A tyrosine on a helix lay at the heart of this binding site, with aspartates close by and a phenylalanine and a leucine one turn further along. It belonged to the target, a polymerase nucleotidyl transferase domain-containing protein from unclassified Nitrospinota.

The target's sequence was: MLGSLNQIEEKALDEFKDNLNNIFKNRIKTMLLYGSKARGDYNRTSDIDVFILIEEGGYEVRDQIADMSYDIFLKYEVLISPRVIDINEYEVLNRWQTAFIKNLQRDGIKI

The starting design, an 86-residue helical minibinder, was: DELEEILEILREEFEEELKEERERALADIREYGELAKSLGGPEGVEIVKEMFRAPFQEIQFLDDEEDRFEMILERLIEELEEEEEQ

Computed backbone of the complex, before any changes:
Amino acid sequence: MLGSLNQIEEKALDEFKDNLNNIFKNRIKTMLLYGSKARGDYNRTSDIDVFILIEEGGYEVRDQIADMSYDIFLKYEVLISPRVIDINEYEVLNRWQTAFIKNLQRDGIKI
Amino acid sequence: DELEEILEILREEFEEELKEERERALADIREYGELAKSLGGPEGVEIVKEMFRAPFQEIQFLDDEEDRFEMILERLIEELEEEEEQ
Repeated sequence: MLGSLNQIEEKALDEFKDNLNNIFKNRIKTMLLYGSKARGDYNRTSDIDVFILIEEGGYEVRDQIADMSYDIFLKYEVLISPRVIDINEYEVLNRWQTAFIKNLQRDGIKI
Repeated sequence: DELEEILEILREEFEEELKEERERALADIREYGELAKSLGGPEGVEIVKEMFRAPFQEIQFLDDEEDRFEMILERLIEELEEEEEQ
């Protein structure tokens, strides 16, 4: 599906996405692959960077989502690094046009 | 100008430090994964699961710090440019 990911990585990411949608449902507004896997300049130790936009309470759910990434790592040996941001935080970063936001808007791949 | 060059150098140095800390956190996660395997199955995982949370949480913190530093730096540059135009 995604050219930068092998089949094990794709399966891990699909399960991670399913787990997030199951718990948070419509609170998740978008999920994007970004970073080296999205740009194509990854190496064999690269993690999979996943941006997660949640409607509200991004800071409060970060630990829970990190636990879900850890469960995926133990099952697949695929390291997913989530970046969880709620809509208000995203608006601040977007107004400032930080490097993260610029890279996300340039390279991000909806998953 | 020279002040903006200095600020850019500081930004690059801070970002490199954050990248190194992020890489160390990723290495810790992999090390804890190997420890969980050596302790044997689900019970081993449960024993070390609390230890694994800190590195994953640190990665998000480091990403936040990079954005915070960048916003501070951009504000300083804007203030300096406004003073020069006056």

Every complex described here was modeled, and every outcome is a prediction drawn from those models, not a measurement. Each trial mutated the best design so far, called the reference, and was compared with it.

## Trial 1: F56S and Q60W

On the binder's second helix, F56 rested against the target's A66, S69, Y70 and L79, while Q60 lay along target R62 and hydrogen-bonded to its backbone. With serine and tryptophan in their places, the design ranked far worse and was dropped. The model could not place it reliably. Serine probably left the phenylalanine's hydrophobic seat empty, though the bulky tryptophan may also have interfered.

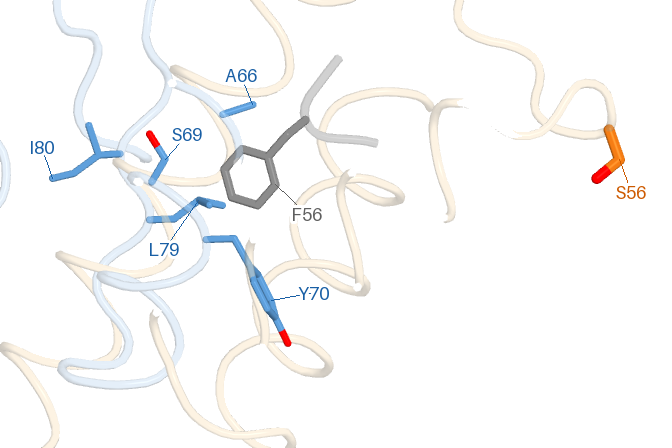
F56S is overlaid on the reference pose, with the old side chain gray, the new one orange, and target A66, S69, Y70 and L79 blue. Each close-up shows one of several predicted models, with close polar atoms joined by dashes; the discussion ignores those that don't recur across predictions.

## Trial 2: E16A and V48A

Alanine replaced binder E16, a first-helix residue without lasting target contact, and V48, which grazed target Y70 from the second helix. By the model, this variant was more likely to bind, and it became the reference. A16 still had no partner and A48 still only brushed Y70, so the contacts did not explain the gain.

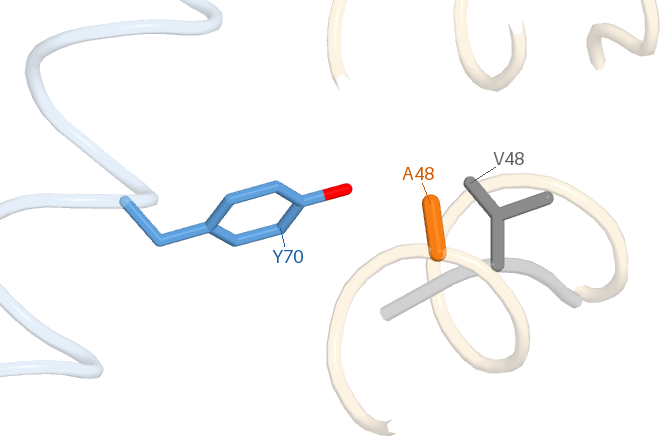
V48A is shown beside target Y70.

## Trial 3: Q57K and E78M

Both mutations fell on the second helix, where Q57 hydrogen-bonded to target D63 and E78 just reached target W96. The ranking was essentially unchanged, and the reference stayed. The binder adopted a different pose, in which K57 formed salt bridges with the target's D63 and D67 and leaned on A66 and D67. M78 remained at the fringe of W96. Lysine suited this acidic patch chemically, but new salt bridges did not guarantee a better complex overall.

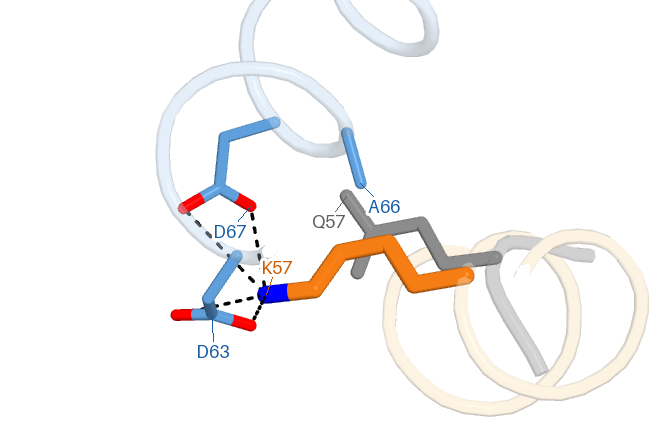
Q57K appears with target D63, A66 and D67, with the old binder overlaid on the new pose.

## Trial 4: R30Y and K49Y

Two positive binder residues became tyrosines. R30, on the first helix, had hydrogen-bonded to the backbone of target T45 and touched L79. K49, on the second, had lain across target D67 and Y70 and paired with D71. The variant was far less likely to bind, by the model, and was discarded. No dependable arrangement emerged. Rigid, neutral rings probably could not replace flexible, charged side chains here, although the two effects were not separated.

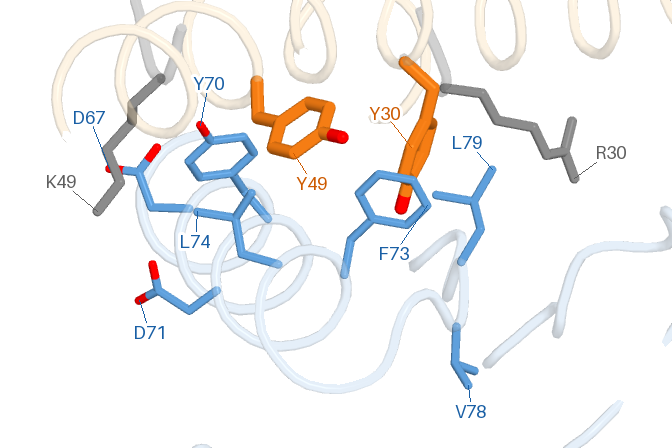
R30Y and K49Y are overlaid on the reference pose near target D67, Y70, D71, F73 and L79.

## Trial 5: I29A and A36K

On the binder's first helix, I29 sat against target L79, and A36 skimmed target Y70 and L74. Shortening the first and lengthening the second gave a worse ranking, so neither was kept. K36 reached L74, but A29 scarcely met L79. Although binder F52 gained contact with L79, L26 lost it, and F56 parted from target S69. Trimming the isoleucine may have loosened this hydrophobic cluster, but the lysine could have shared the blame.

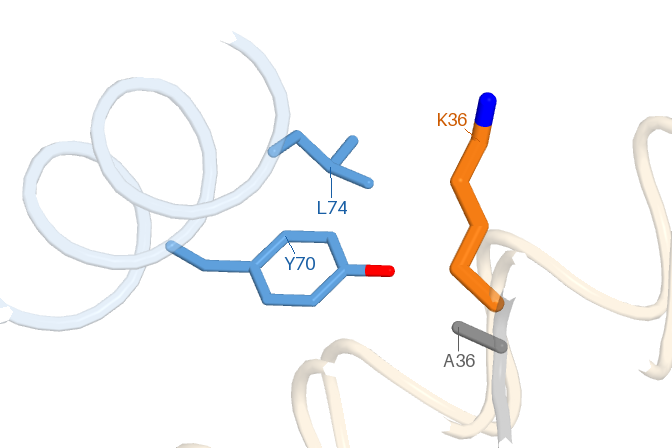
A36K is shown with target Y70 and L74.

## Trial 6: Q60Y and D63Q

Midway along the second helix, Q60 touched and hydrogen-bonded to target R62. The binder's D63 lay against target R83 and made a backbone hydrogen bond with it. The double mutant ranked better and became the reference.

Y60 hydrogen-bonded to the backbone of R62 and spread over target R62, P82 and V84. Q63 kept the R83 contacts and added a hydrogen bond to the backbone of P82, while binder E66 replaced D64 as a salt-bridge partner of R83. A broader ring and a new hydrogen-bond donor plausibly fitted the target's strand more closely, though neither mutation was tested alone.

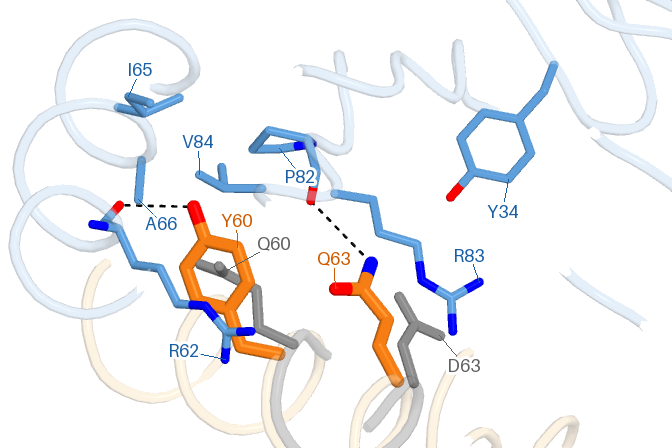
Q60Y and D63Q are shown among target R62, A66, P82, R83 and V84.

## Trial 7: Q57H

Histidine replaced the binder glutamine that hydrogen-bonded to target D63. The model judged this design less likely to bind, and Q57 stayed. H57 preserved the bond and added packing against D63, but binder V45 lost its backbone hydrogen bond to target Y70, and F52 lost touch with target F73. Accommodating the stiffer ring may have disturbed contacts further along the helix.

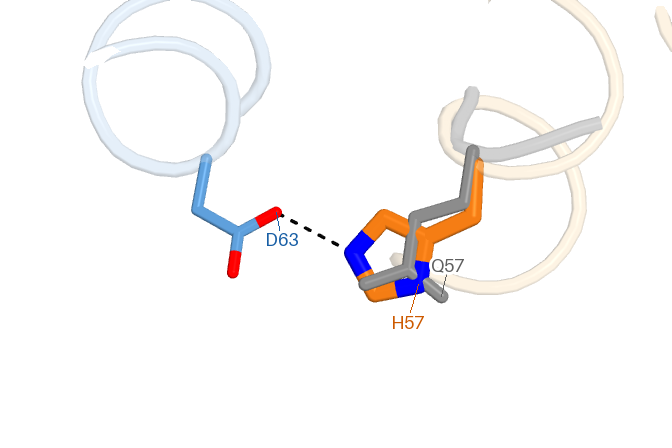
Q57H is shown next to target D63.

## Trial 8: M71V

Toward the end of the second helix, M71 lay against the target's L93 and W96. Valine ranked better there and was carried forward. It retained only the W96 contact, so the gain did not come from touching more of the target. Perhaps a compact hydrophobic side chain met the tryptophan while giving up less freedom of motion than methionine.

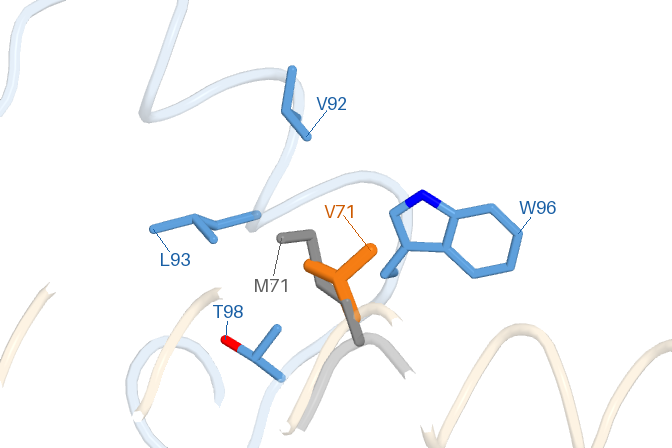
M71V is shown with target V92, L93, W96 and T98.

## Trial 9: E70Y and V71Y

Binder E70 rested on target T98, and its neighbor V71 on target W96. Turning both into tyrosine made the design rank far worse, and the reference stood. The model found no convincing complex. Two adjacent rings may have been too bulky for this end of the site, though either alone might have been responsible.

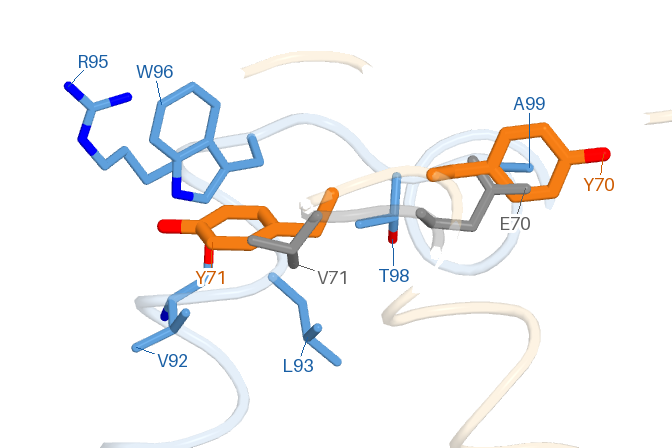
E70Y and V71Y are overlaid on the reference pose near target L93, W96, T98 and A99.

## Trial 10: E74Q

This mutation removed the charge from binder E74, which lay against target W96. By the model, binding was about as likely as before, and the change was not adopted. Q74 made the same contact, suggesting that the side chain's shape mattered more here than its charge.

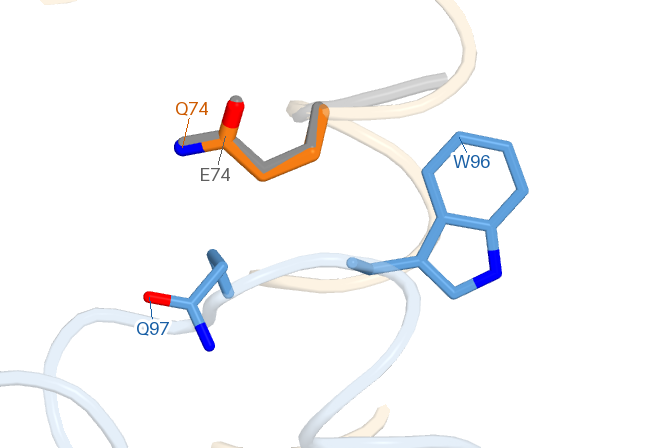
E74Q is shown beside target W96 and Q97.

## Trial 11: E15P

Proline replaced E15, a first-helix residue with no consistent target contact. The variant ranked far worse and was set aside. It could not be positioned on the target with any certainty. Proline lacks the backbone amide hydrogen that a helix needs, so it probably distorted the helix carrying binder R22, L26 and I29 to the interface.

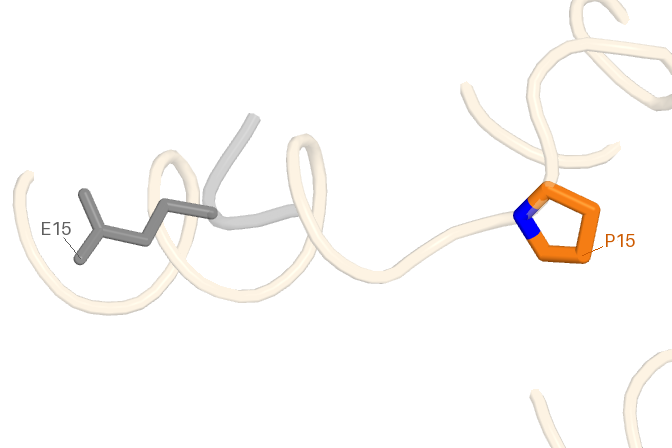
E15P is overlaid on the reference pose, with no target residue near enough to draw.

## Trial 12: R53H and E74Q

Binder R53, on the second helix, formed a salt bridge with target D67, while E74 touched target W96. With histidine and glutamine there, the model found binding more likely, and both entered the reference.

H53 only brushed target D63 and Y70, and Q74 stayed on W96. Binder K49 took over the salt bridge to D67, I29 gained target F73 and F52 gained target L74, although Y60 lost target V84. Since E74Q alone had made little difference, R53H was the likelier cause, perhaps because a shorter side chain let its neighbors settle.

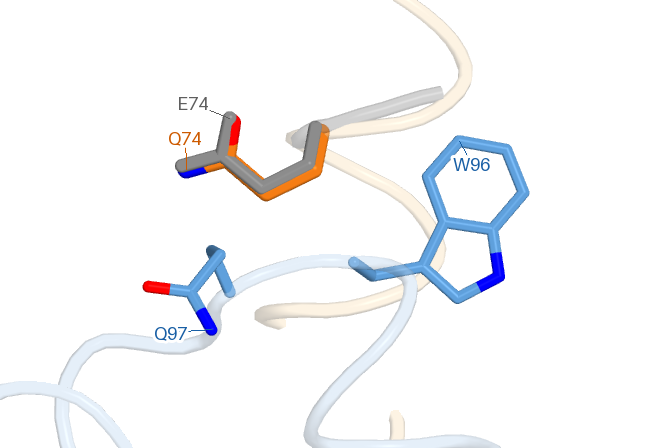
E74Q, one of the two mutations, appears with target W96 and Q97.

## Trial 13: G33A and V71I

Each mutation added one carbon to the binder. G33, on the first helix, lightly touched target F73, and V71 sat on target W96. The pair ranked far worse and was rejected. A33 now pressed on F73 and I71 still met W96, but binder F52 lost target F73 and L74, and K49 lost its bridge to target D67. The alanine's methyl group may have acted as a wedge, though this trial could not exclude an effect of isoleucine.

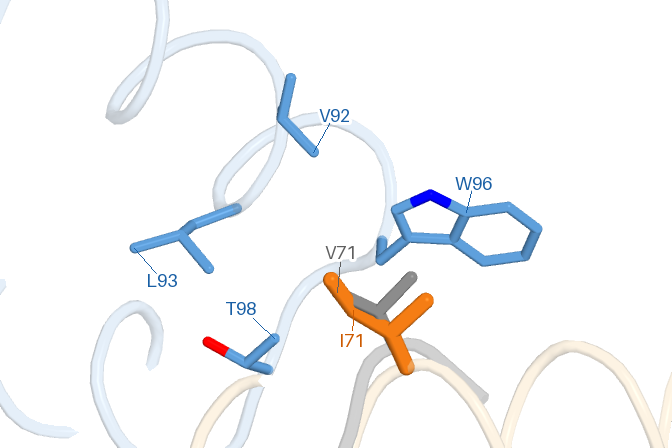
V71I is shown with target V92, L93, W96 and T98.

## Trial 14: I6A and A36G

Two first-helix residues were shortened: I6, which had no regular target partner, and A36, which grazed target L74. Binding became less likely, by the model, and the reference was retained. G36 skimmed target Y70 and L74, and binder K37 gained packing on L74 and E77, but the contacts that I29, K49 and F52 had gained in trial 12 disappeared. Glycine may have made the helix less stable, or losing I6 may have weakened the binder's own fold.

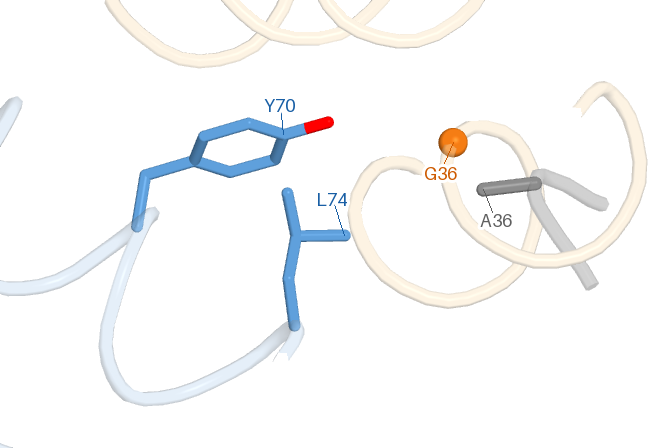
A36G is shown near target Y70 and L74.

## Trial 15: Q57G and E66I

On the second helix, Q57 hydrogen-bonded to target D63, and E66 formed a salt bridge with target R83. Glycine and isoleucine in their places ranked far worse and were not kept. Neither held a lasting target contact. Binder H53 found target D67, but K49 lost its bridge there, and I29 and F52 left target F73. Removing two polar links while putting glycine into a helix probably imposed several costs at once.

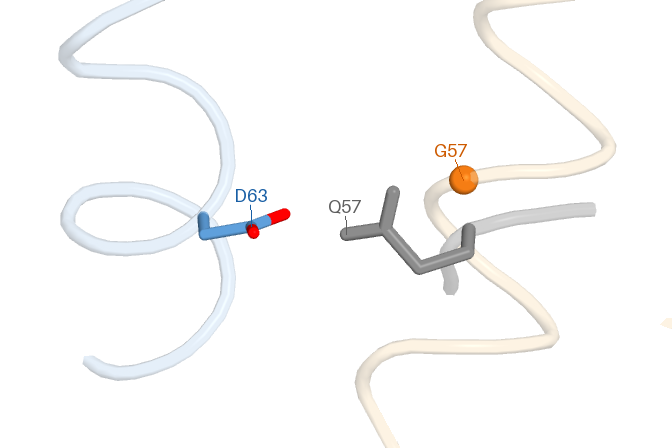
Q57G is shown beside target D63.

## Trial 16: G33A

Binder G33, in glancing contact with target F73, now became alanine with no accompanying mutation. The model rated the variant far less likely to bind, and glycine stayed. No trustworthy pose was found. One methyl group was thus enough to do the damage, suggesting that the helix passed too close to F73 to fit a side chain. G33A could therefore have accounted for trial 13, leaving the effect of V71I unknown.

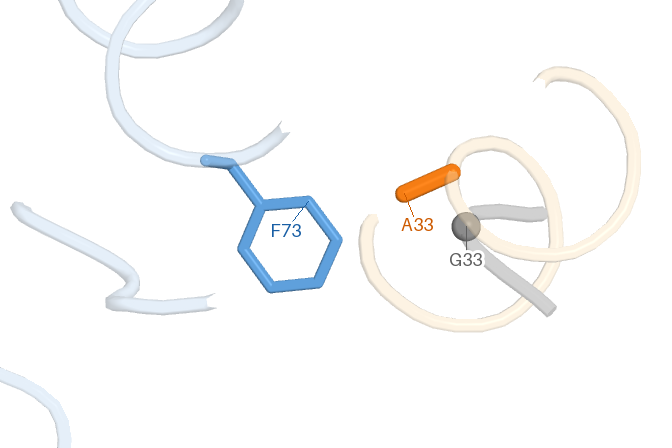
G33A is shown next to target F73.

## The final design

The best design overall came from trial 12 and carried E16A, V48A, R53H, Q60Y, D63Q, M71V and E74Q. It ranked far better than the starting design, and its interface was predicted with confidence.

Its sequence was: DELEEILEILREEFEAELKEERERALADIREYGELAKSLGGPEGVEIAKEMFHAPFQEIYFLQDEEDRFEVILQRLIEELEEEEEQ

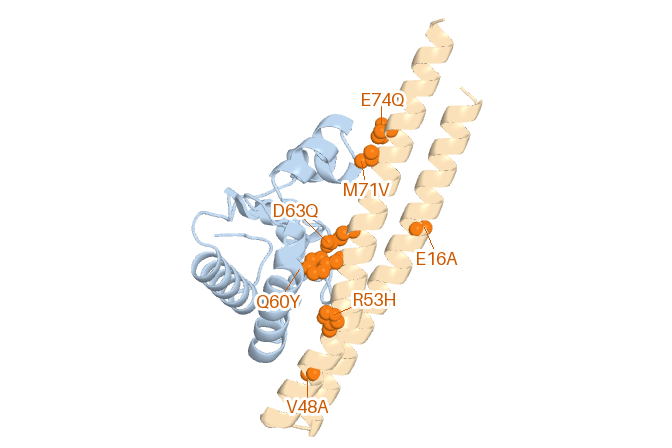
The final complex is shown with the target pale blue, the binder pale orange, and the side chains that differ from the start as orange spheres.

## What the predictions favored

The predictions favored a hydrophobic center, with binder L26, I29, F52 and F56 covering the target's Y70, F73, L74 and L79, and glycine at binder position 33 leaving room for F73. Further along, they preferred the pairing of Y60 and Q63, which offered an aromatic ring and hydrogen bonds to the backbone of target R62 and P82. Against target W96, compact valine was preferred to methionine at position 71, while either glutamate or glutamine served at 74.

Complementary polar groups surrounded this center in the model. Binder R22 paired with target D47 and D49, K37 with E77, and K49 with D67 and D71, while Q57 hydrogen-bonded to target D63. The binder's acidic D64 met target R62, and its E66 and D67 met target R83. Several of these were never mutated, and position 53 did not need its salt bridge.

The clearest things to avoid were alanine at 33 and proline within the first helix, followed by histidine at 57. On the weaker evidence of paired mutations, the predictions also disfavored shrinking I29 or F56, placing tyrosines at 30 and 49 or at 70 and 71, removing the polar links at 57 and 66, and introducing new glycines into the helices.